# Mutating an antibody Fv against a Methylobacterium TonB family protein

Target, a TonB family protein from Methylobacterium: MRAWLSDLVTRIDAADRAQRGSGTARGGGTVLVHVQIGPDGAVQSAEIEQSSGSPKLDQRALRALQGISPTSAPPPALLSGDGIVDLSIPVELGH

Starting Fv: VH: EVQLQQSGAEIVRSGASVKLSCAASGFNITFYYMHWVKQRPEQGLEWIGWIFPLFGQVAYAPKFQGKATMTADTSSNTAYLQLSRLTSEDTAVYFCNGLPILGGDNDKDYWGQGTTLTVSS VL: DVLMTQTPLSLPVSLGDQASISCRSSQSLQGNPKFNRLEWYLQKPGQSPKLLIYKASNRASGVPDRFSGSGSGTDFTLKISRVEAEDLGVYYCFQRLHRPPTFGGGTKLEIK

The predicted pose of the binder on its target:
Amino acid sequence: MRAWLSDLVTRIDAADRAQRGSGTARGGGTVLVHVQIGPDGAVQSAEIEQSSGSPKLDQRALRALQGISPTSAPPPALLSGDGIVDLSIPVELGH
Amino acid sequence: EVQLQQSGAEIVRSGASVKLSCAASGFNITFYYMHWVKQRPEQGLEWIGWIFPLFGQVAYAPKFQGKATMTADTSSNTAYLQLSRLTSEDTAVYFCNGLPILGGDNDKDYWGQGTTLTVSS
Amino acid sequence: DVLMTQTPLSLPVSLGDQASISCRSSQSLQGNPKFNRLEWYLQKPGQSPKLLIYKASNRASGVPDRFSGSGSGTDFTLKISRVEAEDLGVYYCFQRLHRPPTFGGGTKLEIK
């Protein structure tokens, strides 16, 4: 469980770094995001649970989630009856 | 069987600091958002912030930035709230509240019993 | 900060009555996707708050079905179909979508 969650957050950070082009998001921040992840490790949906206070940072978090590589198969303890993982995770965005 | 046991009432002098504790049993705080809430009769309920112990991330309400410091010790399964430079405005009941990261359609949360803080002049 | 306005401030009832409590937010609580991030809590005297409703209309585990939440956007309602003595206390609406999360001012449900 811990390792899988750490991998997910690492993938979100990597996707964010890869998507930061010439557009500059000044500063960092934490966004609380609700995500649904399928049994194949793909992000199926993402929603802001608690805004960072910056709409630009919030949108940046959602874009990072849309661009991540699929994770390894989720631990069975996290799966719902439909095989979906429903998580509330903090996304820390760096510079 | 799930409990959040908060530390006992405190009477502390103005200008000092205090550290309140919230010990969890029946679940692992590592995988929970641990929230803190302040209650005064005339001010109602105020959200202070949350800490997510797994990654050590925090979020504070702007009003409590610099006033409150949240920490967690996963080995003791305990969350902490430190309040600095105490004034009469800090006299209140402080609640801790745990929300799980598994947030499907059946969200549950757990509340501590509250800690009364009295700041004396 | 998002202002959460509850009405009424005090709601006297007889046991068995219906009760209706309103919460209005100064900004939409509809998230992305369109879930309304509004919660209702009950705080009985001398106790901590207890979650009743999440996402505007979903009852938390163990909450009786006489409690129902409705509304969207900026206007939300909590209804109690038949008030029981254990329902007395202060009801708070709460939003956690916008930073900082904020509570309403509370509605005291009381006898007579």

Antibody residues are marked HC (heavy chain) or LC (light chain), and unmarked residues belong to the target. Numbering is sequential along each chain, not by an antibody scheme.

The site combines a helical face bearing Leu5 and Val9 with a neighbouring set of strands. HC loops cover the helix and the strand from Asp86 to Glu92, while LC loops meet the largely polar stretch from Glu47 to Ser51.

All structures and outcomes here come from computer prediction, with nothing measured in an assay. Each variant is built on and compared with the running best, initially the starting Fv.

## LC p.Phe35Tyr

LC p.Phe35Tyr is expected to leave binding about the same. Both rings rest against Glu47 from CDR-L1, and the added hydroxyl finds no new partner. The mutation is not kept.

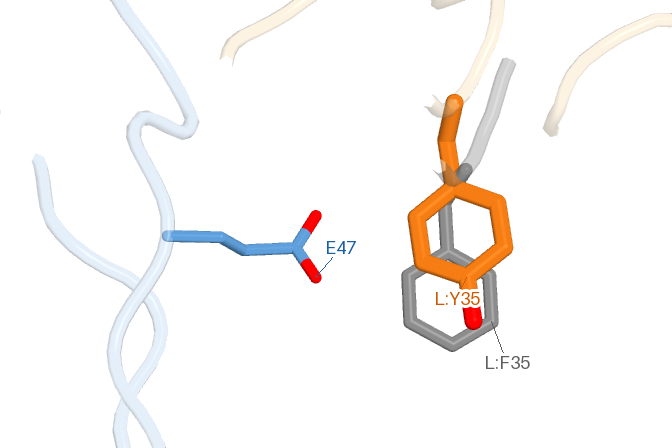
LC p.Phe35Tyr beside Glu47, with the old side chain gray, the new one orange and target residues blue. Only one of the repeated predictions is pictured each time, with dashes for its possible hydrogen bonds; only those that persist from model to model count as bonds in the text.

## HC p.Gly103Ile + p.Gly104Glu

With HC p.Gly103Ile + p.Gly104Glu, the Fv is expected to be a stronger binder. In CDR-H3, HC Ile103 retains glycine's backbone hydrogen bond with Asp86 and adds packing against His34, Asp86, Leu87 and Ser88. Where HC Gly104 only grazed His34 and Asp86, glutamate lies against Ser80 and hydrogen-bonds to the Gly81 backbone. LC Asn32 loses its backbone bond with Ile48.

Replacing the glycines probably covers unused surface and may steady the loop, though neither mutation can be credited alone. Both enter the running best.

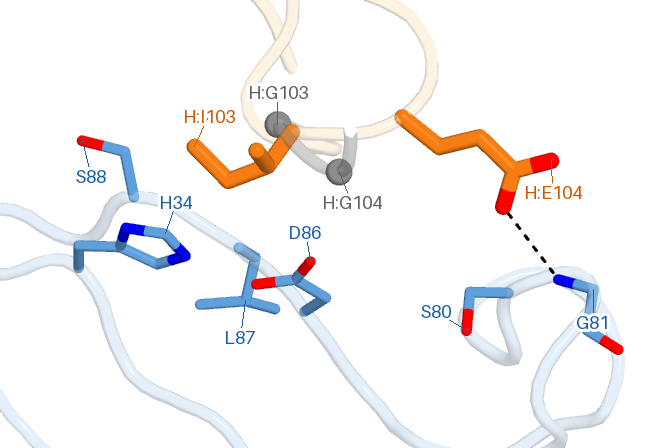
HC p.Gly103Ile + p.Gly104Glu with His34, Ser80, Gly81 and Asp86 to Ser88.

## HC p.Tyr33Ile + LC p.Leu97Gly

HC p.Tyr33Ile + LC p.Leu97Gly is expected to give a comparable binder. HC Tyr33 in CDR-H1 contacts Leu32, Ser88 and Pro90 and hydrogen-bonds to the Ser88 backbone, whereas isoleucine reaches only Leu32. LC Gly97 preserves leucine's backbone bond with Ser51. Nearby shifts may compensate: HC Trp50 trades Leu32 for Pro90, and HC Ile101 trades Leu5 for Ile89. Neither mutation is kept.

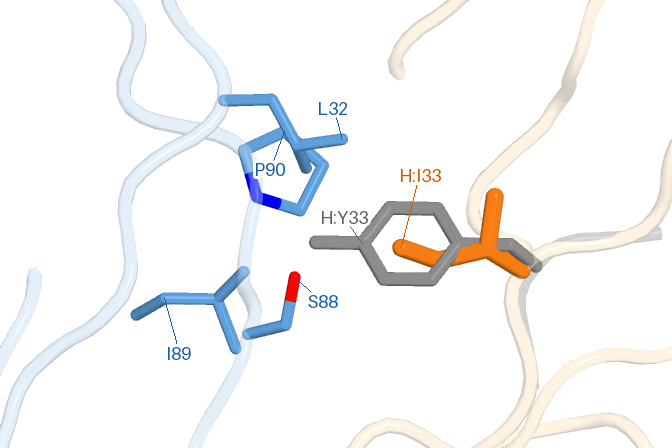
HC p.Tyr33Ile with Leu32, Ser88, Ile89 and Pro90.

## LC p.Arg96Leu

The LC p.Arg96Leu variant is expected to be a weaker binder and is dropped. The backbone of this CDR-L3 arginine hydrogen-bonds to Gln50, while leucine only brushes Glu49 and Gln50. A branched hydrophobic side chain may sit poorly near this polar patch and shift the main chain.

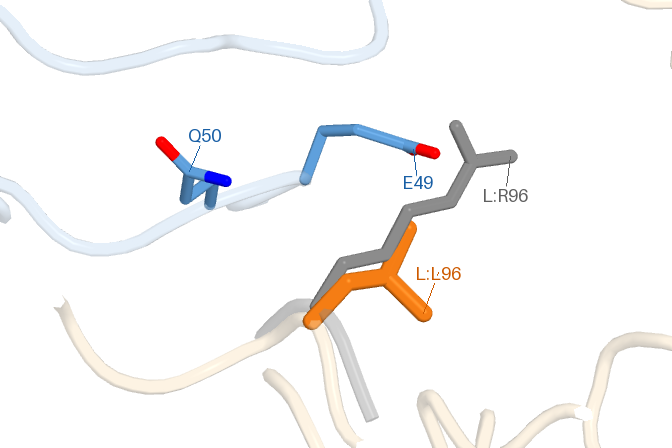
LC p.Arg96Leu near Glu49 and Gln50.

## HC p.Phe31Asp

A weaker binder is expected from HC p.Phe31Asp. The CDR-H1 phenylalanine lies across Met1, Arg2 and Leu5, but aspartate retains only a faint contact with Met1. HC Ile101 also loses Leu5, and HC Ile103 loses Ser88. Despite the charge on Arg2, this end of the helix seems to favor nonpolar coverage, so phenylalanine stays.

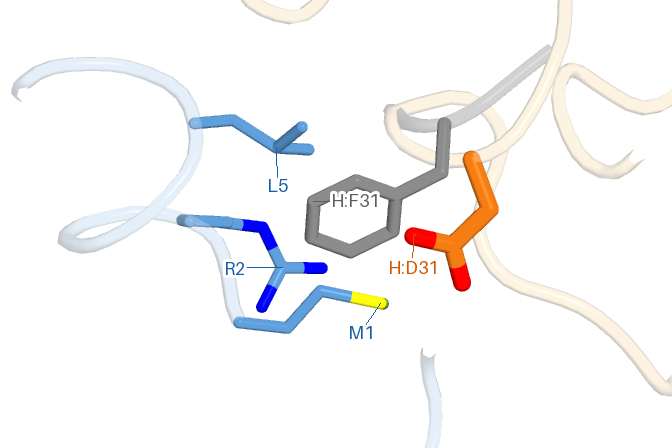
HC p.Phe31Asp with Met1, Arg2 and Leu5.

## LC p.Leu97Ala

After LC p.Leu97Ala, expected binding is essentially unchanged. Alanine makes the same backbone bond with Ser51 as leucine and glycine, suggesting that this CDR-L3 position works through its main chain. Elsewhere, HC Trp50 and LC Arg99 lose hydrogen bonds to Gln50, while others form to the Glu49 and Ser51 backbones. The running best keeps leucine.

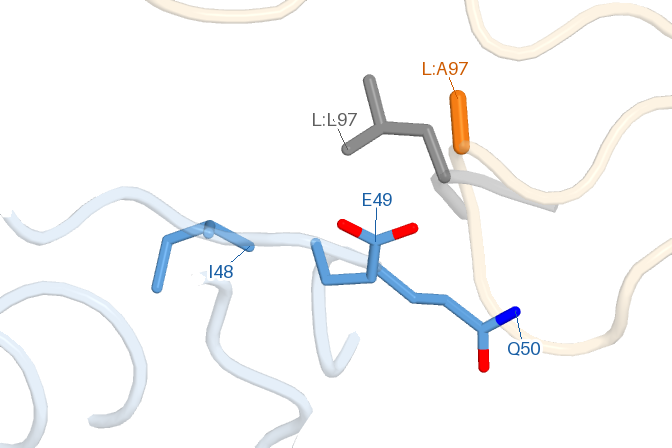
LC p.Leu97Ala with Ile48, Glu49 and Gln50.

## HC p.Leu102Phe

HC p.Leu102Phe is expected to make a weaker binder and is set aside. In the running best, this CDR-H3 leucine sits against Leu78. Phenylalanine reaches Met1 and Leu87 as well, while HC Phe31 loses Arg2. The contacts do not clearly explain the result, although the ring may crowd its neighbours. Touching more residues need not mean a better fit.

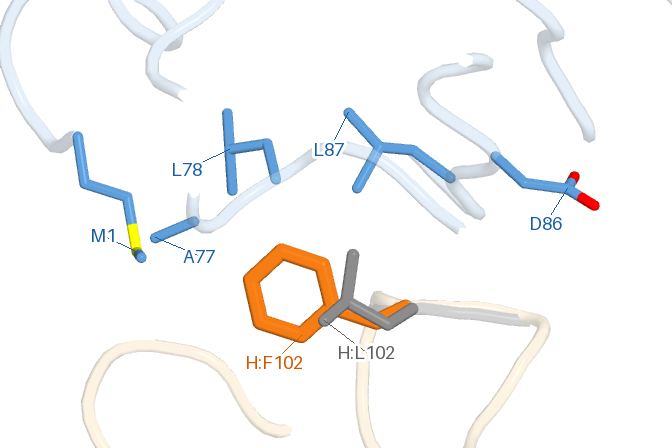
HC p.Leu102Phe among Met1, Ala77, Leu78, Asp86 and Leu87.

## LC p.Arg99Ser

The Fv carrying LC p.Arg99Ser is expected to be a weaker binder. Arginine extends from CDR-L3 to hydrogen-bond with Gln50 and the Thr30 backbone. Serine, probably too short for that span, merely skims Ser51 to Gly53. The bond from LC Arg96 to Gln50 also disappears, and the mutation is discarded.

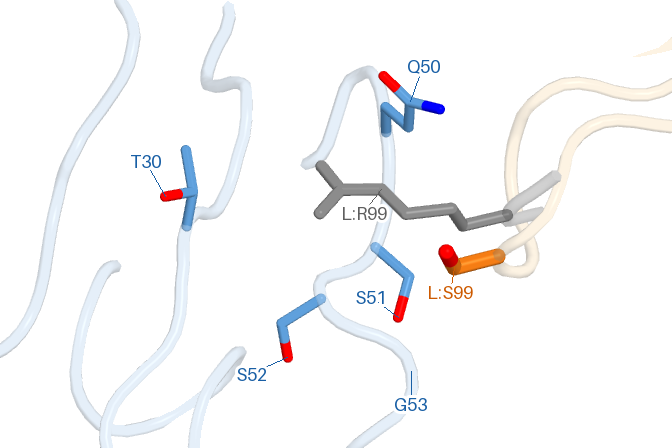
LC p.Arg99Ser with Thr30 and Gln50 to Gly53.

## HC p.Leu54Gly + LC p.Arg96Gly

HC p.Leu54Gly + LC p.Arg96Gly is expected to yield a much weaker binder. HC Leu54 in CDR-H2 leans on Arg2 and Leu5, where glycine makes no lasting contact, and HC Phe55 loses Ser6. LC Gly96 keeps arginine's backbone bond to Gln50. Lost helix packing is a plausible cause, but either glycine could loosen its loop, and their effects cannot be separated. Neither is kept.

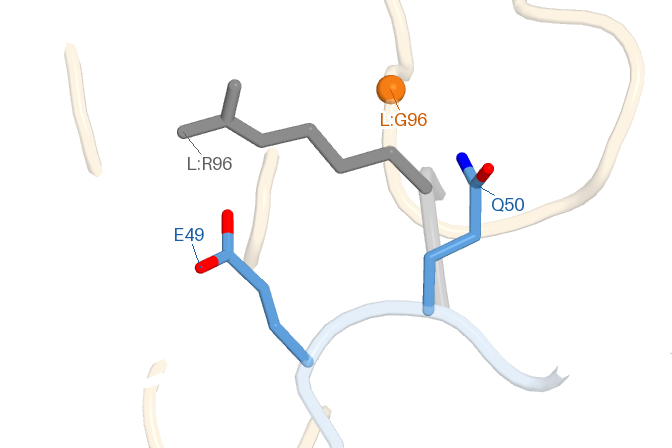
LC p.Arg96Gly near Glu49 and Gln50.

## HC p.Trp50Tyr + p.Ile103Leu

The HC p.Trp50Tyr + p.Ile103Leu variant is expected to be a weaker binder. HC Trp50 in CDR-H2 contacts Thr30 and Leu32 and hydrogen-bonds to Gln50, while the smaller tyrosine retains only Leu32. HC Leu103 reproduces isoleucine's contacts, and LC Arg37 loses its salt bridge with Glu49. The ring change is the more visible suspect, though leucine's shape could also matter. Both are dropped.

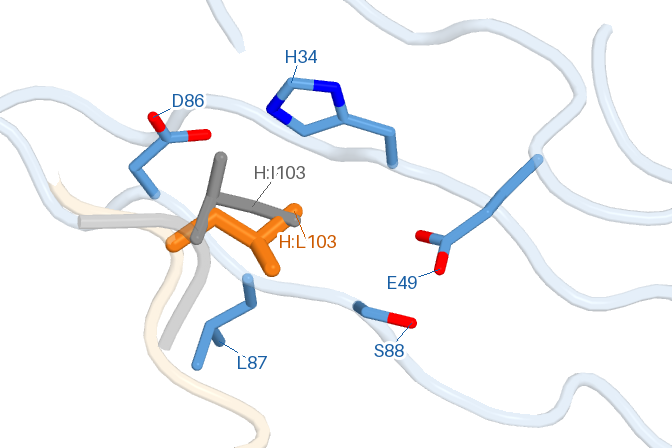
HC p.Ile103Leu with His34, Glu49 and Asp86 to Ser88.

## HC p.Gln57Arg

A stronger binder is expected from HC p.Gln57Arg. The CDR-H2 glutamine touches Pro90 and hydrogen-bonds to Glu92. Arginine lies against both, bonds to the Pro90 backbone and forms salt bridges with Asp13 and Glu92. Meanwhile HC Trp50 gains Pro90 and HC Ile101 loses Leu5. Greater reach, positive charge or both may suit this acidic corner, and the variant becomes the running best.

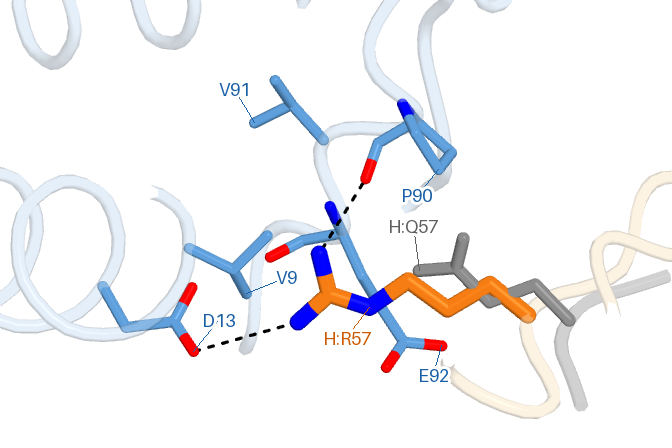
HC p.Gln57Arg with Val9, Asp13 and Pro90 to Glu92.

## HC p.Ile101Arg

With HC p.Ile101Arg, the Fv is expected to be a much weaker binder. Arginine keeps the backbone bond with Ser88 but exchanges isoleucine's Leu87 contact for a salt bridge with Glu49. Nearby, HC Ile103 loses His34 and both its packing and backbone bond with Asp86. The new charge pair apparently cannot repay the disturbance to CDR-H3 along the strand, so isoleucine stays.

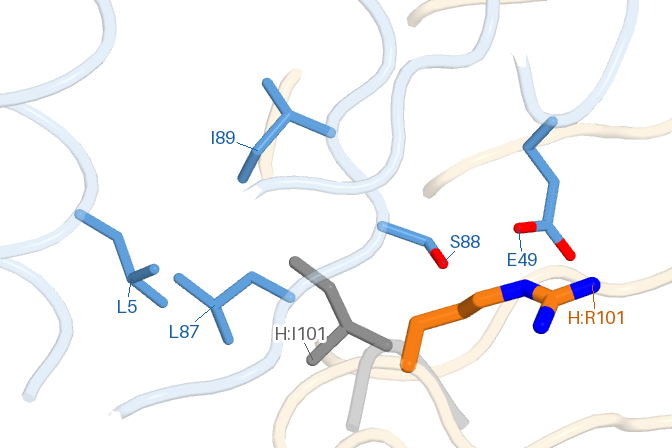
HC p.Ile101Arg with Leu5, Glu49 and Leu87 to Ile89.

## HC p.Phe55Gly

HC p.Phe55Gly is expected to produce a far weaker binder and is not kept. This CDR-H2 ring spans Leu5, Ser6 and Val9 on the helix and Pro90 on the strand. Glycine holds none of them. It probably leaves a hydrophobic gap that small gains elsewhere, such as HC Ile101 returning to Leu5, cannot offset.

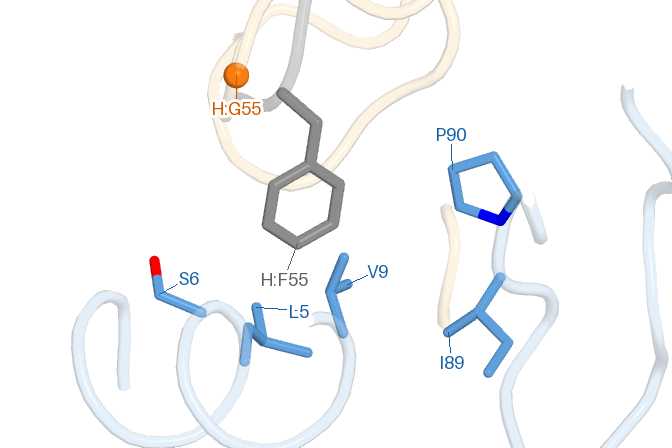
HC p.Phe55Gly with Leu5, Ser6, Val9, Ile89 and Pro90.

## HC p.Arg57Tyr

The HC p.Arg57Tyr variant is expected to bind about as well as the running best. Tyrosine gives up the salt bridges and the bond to the Pro90 backbone, yet still lies against Pro90 and Glu92. Charge therefore seems dispensable here, and arginine's advantage over glutamine may owe much to covering Glu92. Arginine is retained.

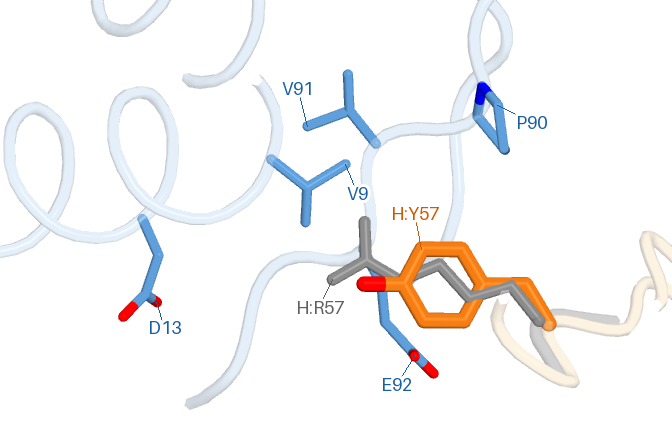
HC p.Arg57Tyr with Val9, Asp13 and Pro90 to Glu92.

## HC p.Tyr33Asp + LC p.Lys34Glu

HC p.Tyr33Asp + LC p.Lys34Glu is expected to give a weaker binder. HC Asp33 loses tyrosine's hold on Leu32, Ser88 and Pro90, while HC Ile101 loses Leu87 and HC Glu104 its bond to Gly81. Neither residue at LC position 34 contacts the target consistently. Since isoleucine was tolerated at HC position 33, some nonpolar contact with Leu32 may be what matters, though an indirect LC effect remains possible. Neither mutation is kept.

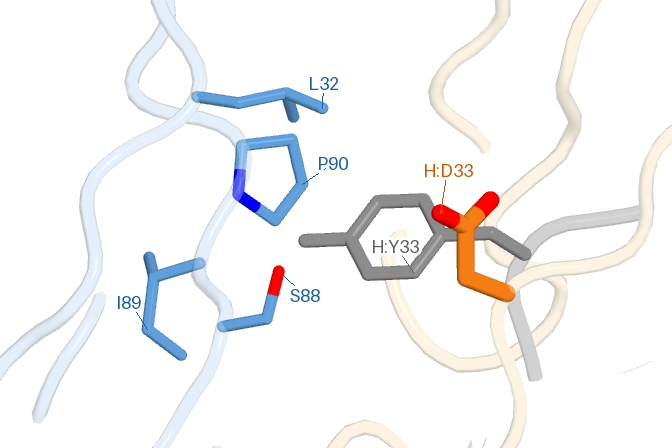
HC p.Tyr33Asp with Leu32, Ser88, Ile89 and Pro90.

## HC p.Leu102Ile

After HC p.Leu102Ile, the Fv is expected to be a weaker binder. Leucine now contacts both Leu78 and Leu87, whereas isoleucine reaches only Leu78. Hydrogen bonds from HC Glu104 to Gly81 and LC Arg99 to Ser51 also vanish. Branching closer to the backbone probably alters the fit, and leucine stays.

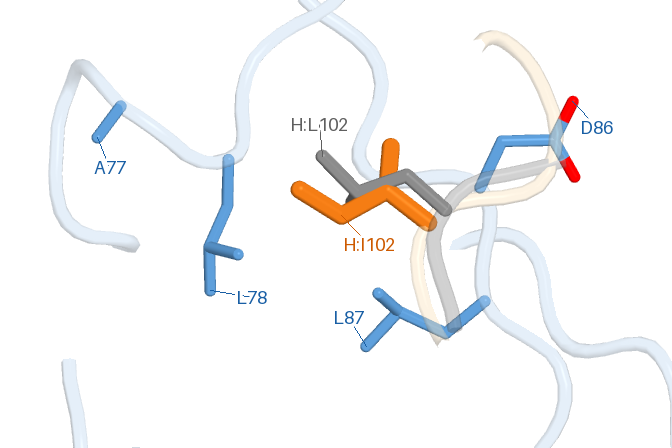
HC p.Leu102Ile with Ala77, Leu78, Asp86 and Leu87.

## The resulting Fv

The overall best carries HC p.Gln57Arg + p.Gly103Ile + p.Gly104Glu. It is expected to be a much stronger binder than the starting Fv, and its interface is predicted with confidence.

Its sequence: VH: EVQLQQSGAEIVRSGASVKLSCAASGFNITFYYMHWVKQRPEQGLEWIGWIFPLFGRVAYAPKFQGKATMTADTSSNTAYLQLSRLTSEDTAVYFCNGLPILIEDNDKDYWGQGTTLTVSS VL: DVLMTQTPLSLPVSLGDQASISCRSSQSLQGNPKFNRLEWYLQKPGQSPKLLIYKASNRASGVPDRFSGSGSGTDFTLKISRVEAEDLGVYYCFQRLHRPPTFGGGTKLEIK

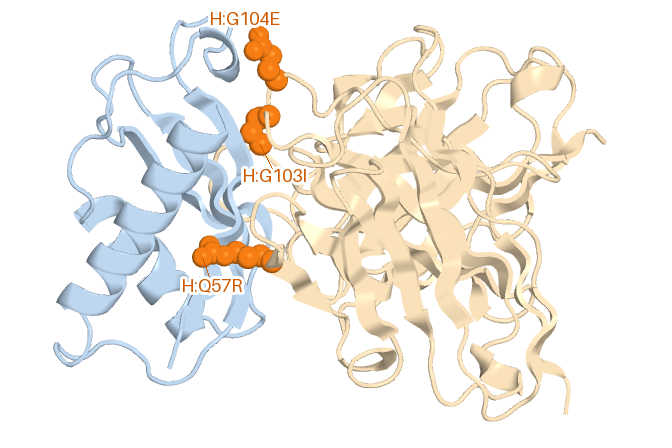
The final complex, with the target pale blue, the Fv pale orange and side chains that differ from the start as orange spheres.

## What this target wants from a binder

The predictions favor substantial hydrophobic side chains over the helix: HC Phe55, HC Phe31 and probably HC Leu54. Along Asp86 to Ser88, they favor a CDR-H3 that pairs backbone to backbone, with nonpolar HC Ile101, leucine's particular shape at HC position 102, and HC Ile103 with HC Glu104 in place of glycines. HC position 57 suits a large side chain covering Pro90 and Glu92, either arginine or tyrosine. Paired mutations more tentatively support HC Trp50 and nonpolar bulk at HC position 33, both near Leu32.

Around Gln50, the predictions favor keeping LC Arg96 and LC Arg99, while LC position 97 tolerates small residues. They argue against glycine or aspartate at the hydrophobic contacts, phenylalanine or isoleucine at HC position 102, and a salt bridge gained at the cost of CDR-H3's fit along the strand.